# Side-chain preferences of a minibinder against a SpoIIAA-like protein

The surface covered by the binder on the SpoIIAA-like protein of *Flavobacterium* is mostly helical and hydrophobic, with a few charged side chains among its aromatic and aliphatic ones.

Target sequence: MIQIIDAPENVVAFRALGEVTAHDYKTIIAPAVKQLVAKIDEINFLFLIDTDLENFTATAWLEDAFIGLKNFGKWNRAAIVTDSERAISFTNAFSYVVPGNFKGFKKDAFDEALHWVQGLPEQAIENY

Starting minibinder: DAYYRYVLYRAFELAVEYPGEEEGLEELLRLARELSPEQRERLEKAARAAYEFFRELRRRRRQ

A model of the two together, with the target as the first chain:
């Protein structure tokens, strides 16, 4: 299932738990992304994957791709919060065809991910 | 470009439904004949990465 996370007004943020289906994407993620695009014409997106990738249904993956491609050109920052290297690899494959800044964060770096995705500098790197 | 987005959509659909299947790649190349060489290269890289990702996911489920 997918839960909405409290986030700044320019960010849509979600947590994935247990089984993730196309219904979750269609009823929770897609409407929130549409509303954000209508409001500010860009997408800052945080996804906390708090479940195994094997718990995503095949149709969930298709709906994920649909949302990504439907909003081509709107993606500004996308933070994927997961301990899964495979989730990062899938996101990187998408980066070849979708403009935007995509970044993976470990689960214990959630606050850093939220800080970055809203448009703020990455503190650990920016301290030069 | 609406056609490029349609072909990308089809590529991901094929990779999810038929991970590791060369038939999916062959159908994608047929659809991609009308794309520029640059667009075809991007599409092939994305589709191949997606095919490998979903193939690996299914392999791990069998373990």
């Amino acid at each position: 299932m997918i839960q909405i996370i409290d986030a700044p007004e320019n960010v849509v943020a979600f947590r994935a738990l247990g089984e993730v289906t196309a219904h979750d994407y269609k009823t929770i993620i897609a409407p929130a992304v549409k509303q954000l695009v209508a409001k500010i014409d860009e997408i800052n997106f945080l996804f906390l994957i708090d479940t195994d990738l094997e718990n995503f249904t095949a149709t969930a993956w298709l709906e994920d791709a649909f949302i990504g491609l439907k909003n081509f050109g709107k993606w500004n920052r996308a933070a994927i919060v997961t301990d899964s290297e495979r989730a990062i690899s899938f996101t990187n494959a998408f980066s070849y065809v979708v403009p935007g800044n995509f970044k993976g964060f470990k689960k214990d770096a959630f606050d850093e991910a939220l800080h970055w995705v809203q448009g703020l500098p990455e503190q650990a790197i920016e301290n030069y | 470009d609406a056609y490029y987005r349609y072909v990308l959509y089809r590529a991901f659909e094929l990779a999810v439904e038929y991970p590791g299947e060369e038939e999916g790649l062959e159908e994608l190349l047929r659809l991609a004949r009308e794309l520029s060489p640059e667009q075809r290269e991007r599409l092939e890289k994305a589709a191949r990465a997606a095919y490998e990702f979903f193939r690996e996911l299914r392999r791990r489920r069998r373990q």

The 63-residue binder uses helix 1 to cover target residues including Ala65, Leu69 and Phe72, and helix 3 to reach Glu54, Trp61, Arg86 and Ala93. Both helices meet target Phe90 and Val97. All structures and outcomes here are predictions, and experiments might show something different.

Each mutant is made from and compared with the template, the best design so far. Substitutions are carried forward only where stated.

## The hydrophobic face around Trp61 and Phe90

Leu43→Val/Ala49→Val strengthens predicted binding and becomes the template. On helix 3, Val49 offers target Ala93 more nonpolar surface than alanine did, while Val43 newly grazes target Val97. Elsewhere, binder Tyr4 gains a hydrogen bond to the Val97 backbone, and binder Tyr9 and Leu57 reach target Ala65 and Trp61, respectively. A closer overall fit is plausible, though neither substitution is tested alone.

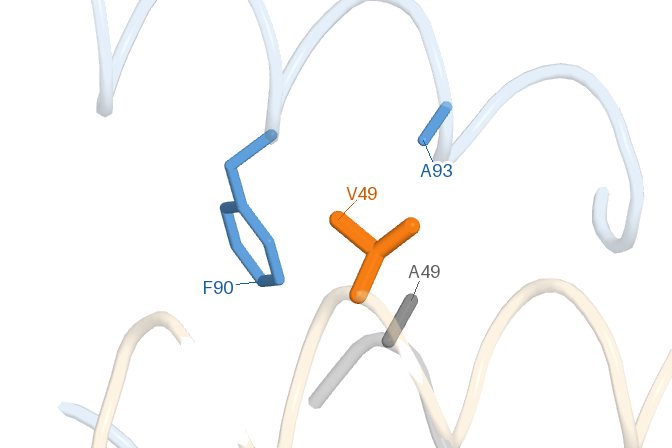
Ala49→Val beside target Phe90 and Ala93, with the old side chain gray, the new one orange and target residues blue. Only one of the repeated predictions is pictured each time, with dashes for its possible hydrogen bonds; a bond that most other predictions lack is treated as absent in the text.

With Tyr9→Ile/Phe54→Met, predicted affinity falls sharply. In the template, Tyr9 of helix 1 covers target Ala65, Phe66 and Leu69, and Phe54 of helix 3 lies against target Trp61 and Phe90. The mutant cannot be placed reliably, which suggests that at least one of these broad rings matters.

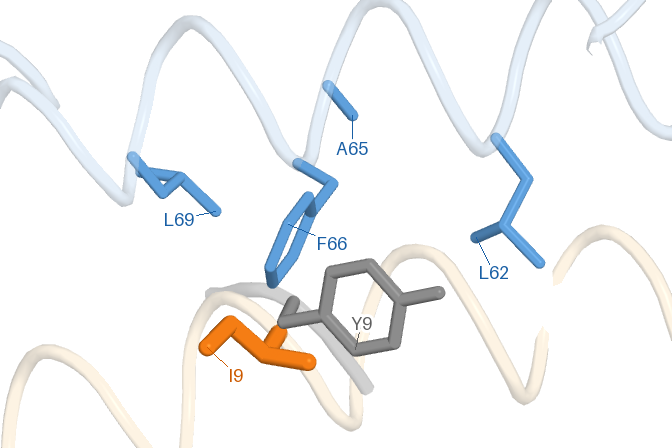
Tyr9→Ile with target Ala65, Phe66 and Leu69.

Phe12→Tyr/Gly24→Ala ranks about the same as the template. On helix 1, Tyr12 keeps the contacts with target Ala65 and Phe90, adds Trp61, and hydrogen-bonds to the target's Asp64 and Trp61 backbone. These bonds may only repay the cost of removing water from the hydroxyl. Position 24, in helix 2, makes no lasting target contact in either form.

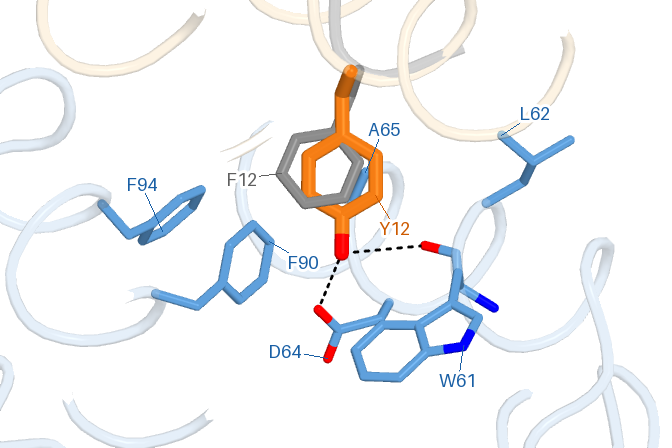
Phe12→Tyr among target Trp61, Asp64, Ala65 and Phe90.

The modelled interaction gets far weaker with Leu8→Tyr/Leu57→Arg. Leu8 of helix 1 had rested on target Leu69 and Val97, and Leu57 of helix 3 on target Leu53, Glu54 and Trp61. Added bulk at the first site or charge at the second could disrupt packing, but no dependable structure is available to distinguish them.

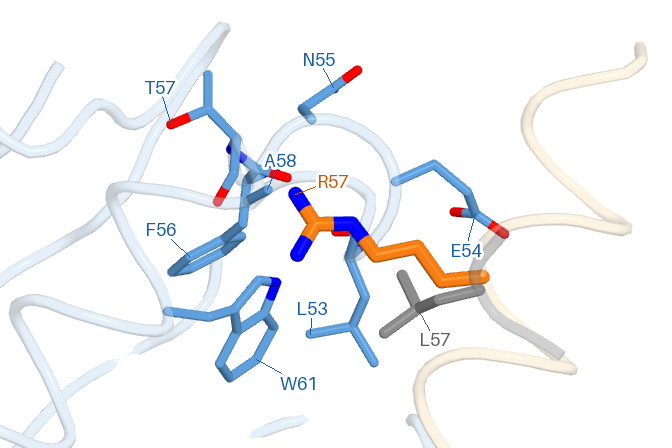
Leu57→Arg, overlaid on the template's pose, near target Leu53, Glu54 and Trp61.

Predicted affinity rises with Phe12→Met/Leu57→Ile, and both substitutions are kept. Met12 still meets target Ala65 and Phe90, and Ile57 still meets target Leu53, Glu54 and Trp61. The unchanged partners do not explain the gain, although flexible methionine or β-branched isoleucine may fit them better.

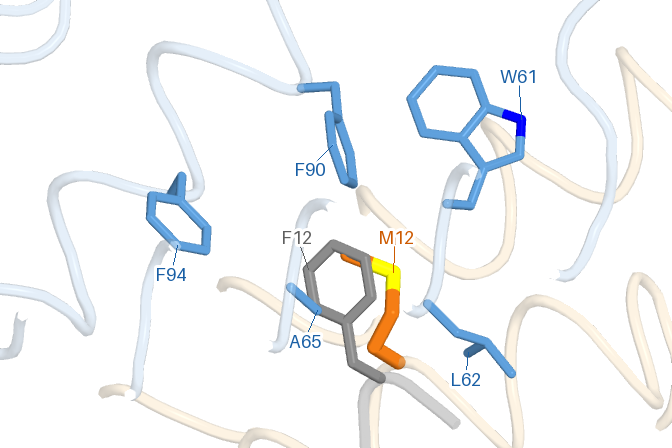
Phe12→Met beside target Trp61, Ala65 and Phe90.

## The Phe72 loop and the patch near Arg86

Arg5→Leu/Leu28→Val makes predicted binding much stronger, giving a new template. Position 5 of helix 1 contacts target Phe72 before and after, but leucine presents a compact, uncharged surface to the ring. This is the likelier cause, although position 28 in helix 2, which has no persistent target contact, could act through the binder's fold.

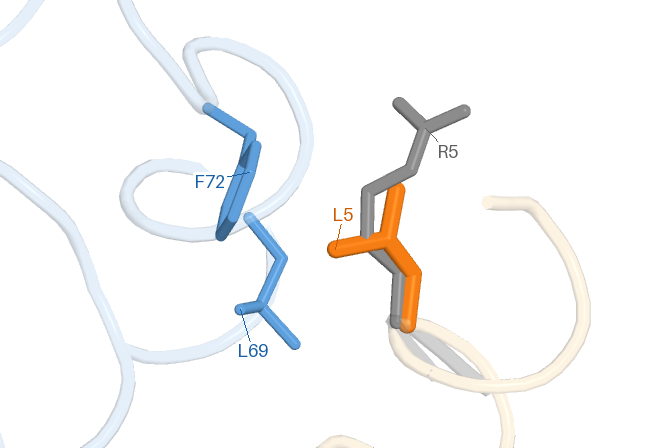
Arg5→Leu next to target Leu69 and Phe72.

Phe53→Pro/Phe54→Tyr ranks far worse. In the template, Phe53 spans target Leu53, Trp61, Arg86 and Phe90, and Phe54 shares the two aromatic partners. The mutant's placement is uncertain. Proline removes a ring and probably distorts helix 3, masking any effect of the tyrosine.

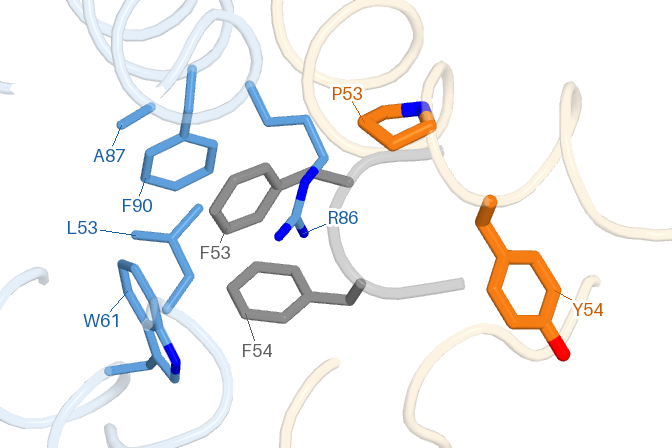
Phe53→Pro/Phe54→Tyr, overlaid on the template's pose, with target Leu53, Trp61, Arg86 and Phe90.

For Leu5→Phe/Ile57→Gln, predicted binding is weaker. Phe5 stays on target Phe72, while Gln57 leaves target Glu54 and Trp61 to hydrogen-bond with Arg86 and the Leu53 backbone. The backbone of binder Phe53 also bonds to Arg86, but binder Ala46 loses target Val97. The added polar contacts apparently fail to make up for lost packing.

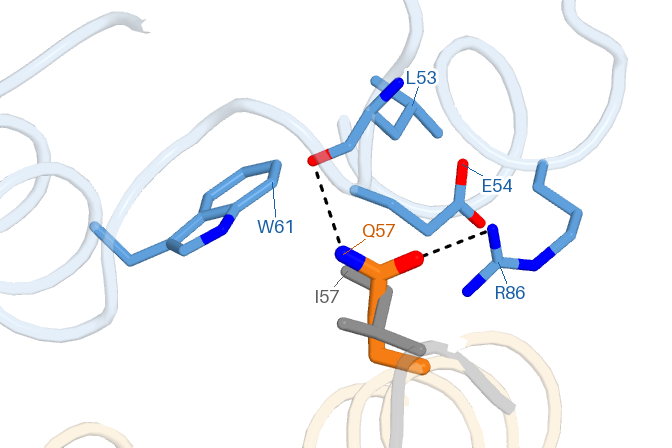
Ile57→Gln among target Leu53, Glu54, Trp61 and Arg86.

Leu5→Glu/Pro19→Ala greatly weakens the modelled interaction. Glu5 still touches target Phe72, but a carboxylate is a poor partner for a nonpolar ring, and binder Arg60 loses its packing against target Arg86. Position 19 has no regular target contact either way, though removing proline may loosen its loop.

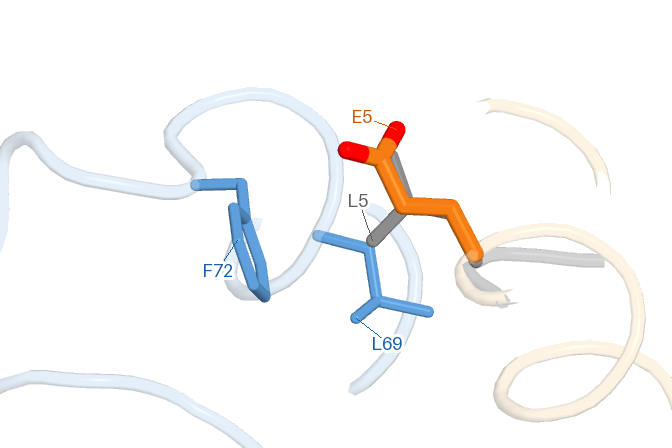
Leu5→Glu next to target Leu69 and Phe72.

Predicted affinity drops steeply with Met12→Tyr/Ile57→Arg. Tyr12 retains methionine's current partners, target Trp61, Ala65 and Phe90, adding Leu62 and a hydrogen bond to the Trp61 backbone. Arg57 gives up target Glu54 and Trp61 to bond with the backbone of target Phe56, while binder Arg61 loses its bond there. Since tyrosine was tolerated earlier, arginine is the stronger suspect, but losing methionine may also count.

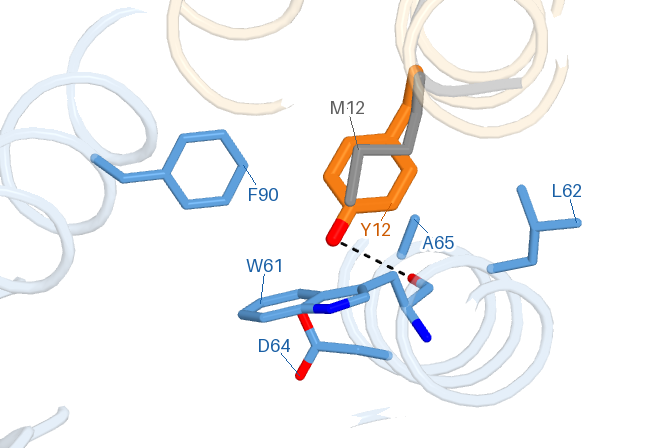
Met12→Tyr with target Trp61, Leu62, Ala65 and Phe90.

## Along the interface from Val97 to Glu54

The mutant Leu8→Phe/Arg42→Val ranks much worse. Phe8 keeps target Leu69 and Val97 and adds Phe94. On helix 3, Val42 settles against target Tyr96, which arginine only brushed. Binder Arg60 gains a salt bridge to target Glu54, yet binder Tyr4, Lys45 and Ala46 lose target Phe72, Tyr96 and Val97, respectively. The local gains seem to displace neighbouring contacts.

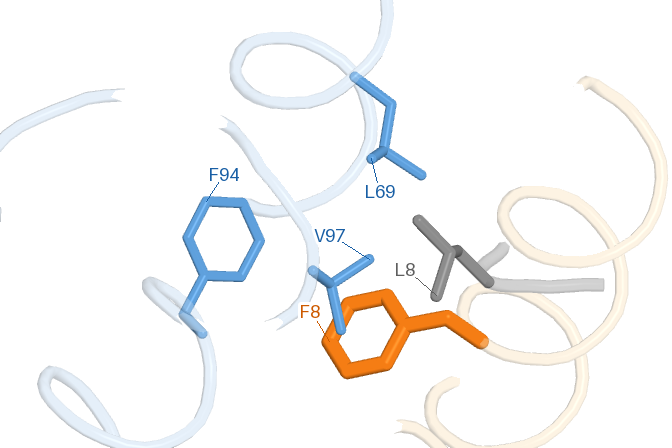
Leu8→Phe beside target Leu69, Phe94 and Val97.

Met12→Asp/Arg61→Asp leaves predicted binding far weaker, with no trustworthy arrangement of the complex. Asp12 would bring charge to target Trp61, Ala65 and Phe90. Near the end of helix 3, Asp61 would probably forfeit arginine's hydrogen bonds to the backbone of target Glu54 and Phe56, and could repel Glu54.

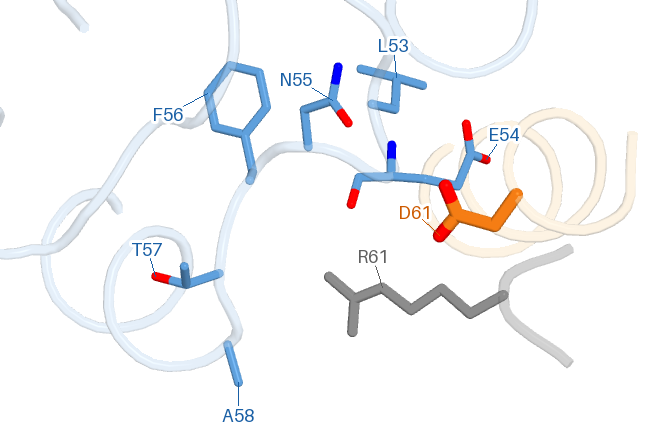
Arg61→Asp, overlaid on the template's pose, near target Glu54 and Phe56.

With Val49→Thr/Ile57→Val, predicted affinity falls. The more polar Thr49 contacts target Phe90 instead of Ala93, and the shorter Val57 keeps target Glu54 but no longer reaches Trp61. Either change could reduce hydrophobic burial.

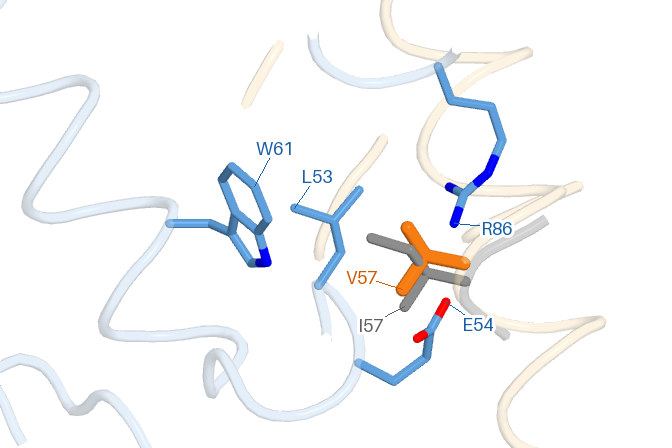
Ile57→Val with target Glu54 and Trp61.

Val49→Leu/Ile57→Leu also weakens the modelled interaction. Leu49 remains on target Ala93, and Leu57 adds target Leu53 to Glu54 and Trp61, but binder Ala46 parts from target Val97. As both sites stay hydrophobic, shape is the probable cause: Leu49 may be too large, or Leu57 may undo an earlier gain.

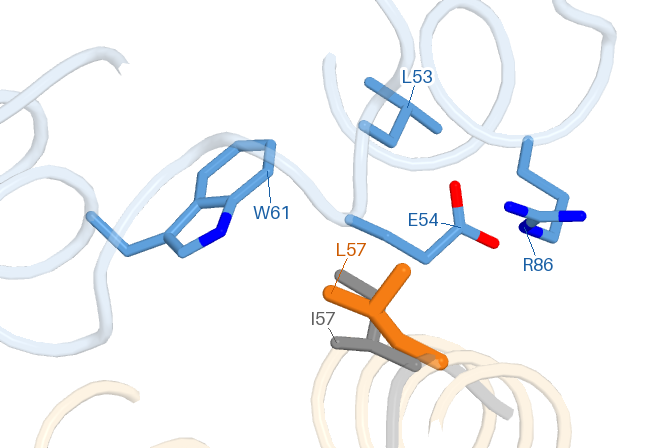
Ile57→Leu with target Leu53, Glu54 and Trp61.

## Contacts at Leu62, Trp61 and Arg86

Predicted binding is much weaker for Glu13→Arg/Phe54→Trp. On helix 1, Arg13 lies more fully against target Leu62 than glutamate did, while Trp54 keeps target Trp61 but loses Phe90. Binder Met12 gains target Phe94, whereas binder Tyr9, Ile57 and Arg60 lose their packing with target Ala65, Trp61 and Arg86, respectively. The larger indole may shift both helices.

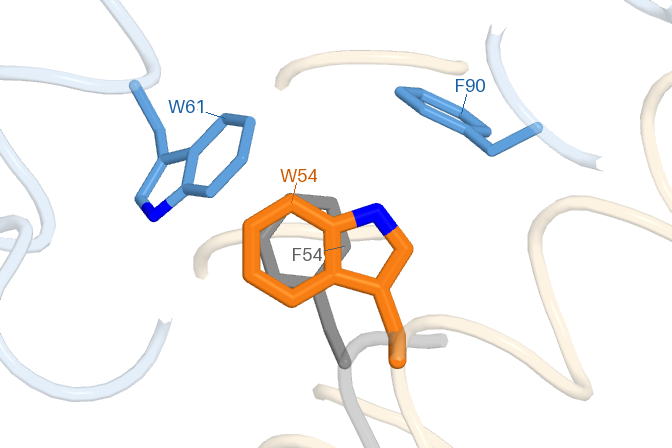
Phe54→Trp beside target Trp61 and Phe90.

Glu17→Pro/Glu56→Arg ranks far worse, and its binding geometry is unresolved. In the template, Glu17 only skims target Leu62, while Glu56 of helix 3 leans on target Arg86. Proline may disturb helix 1, and arginine would set one positive charge against another.

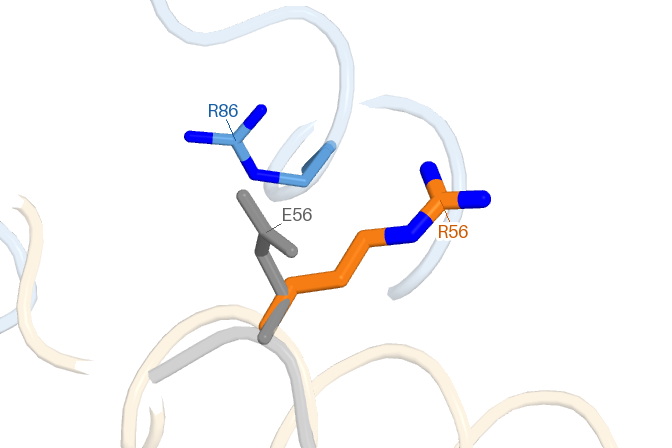
Glu56→Arg near target Arg86.

## The interface as a whole

The best design combines Arg5→Leu/Phe12→Met/Leu28→Val/Leu43→Val/Ala49→Val/Leu57→Ile. It ranks far better than the starting design, and its interface is predicted with confidence.

Final sequence: DAYYLYVLYRAMELAVEYPGEEEGLEEVLRLARELSPEQRERVEKAARVAYEFFREIRRRRRQ

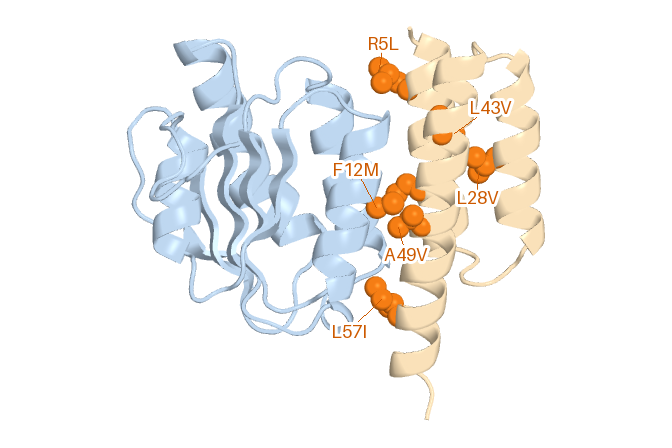
The final complex, with the target pale blue, the binder pale orange and side chains that differ from the start as orange spheres.

The predictions favor a closely fitted hydrophobic face, although every positional preference is inferred from paired substitutions. On binder helix 1, they favor Leu5 against target Phe72, Leu8 against Leu69 and Val97, Tyr9 across Ala65, Phe66 and Leu69, and Met12 against Trp61, Ala65 and Phe90. On helix 3, they favor a small, branched Val49 at target Ala93, the rings of Phe53 and Phe54 on target Trp61 and Phe90, and Ile57 reaching Trp61. Charged binder residues complete this face, with Glu56 beside target Arg86 and Arg61 bonding to the backbone of target Glu54 and Phe56.

The same predictions argue against charge at binder positions 5, 12 and 57, charge reversal at 56 and 61, bulkier side chains at 8 and 54, and proline in either contacting helix. They give no support to trading hydrophobic packing for extra hydrogen bonds.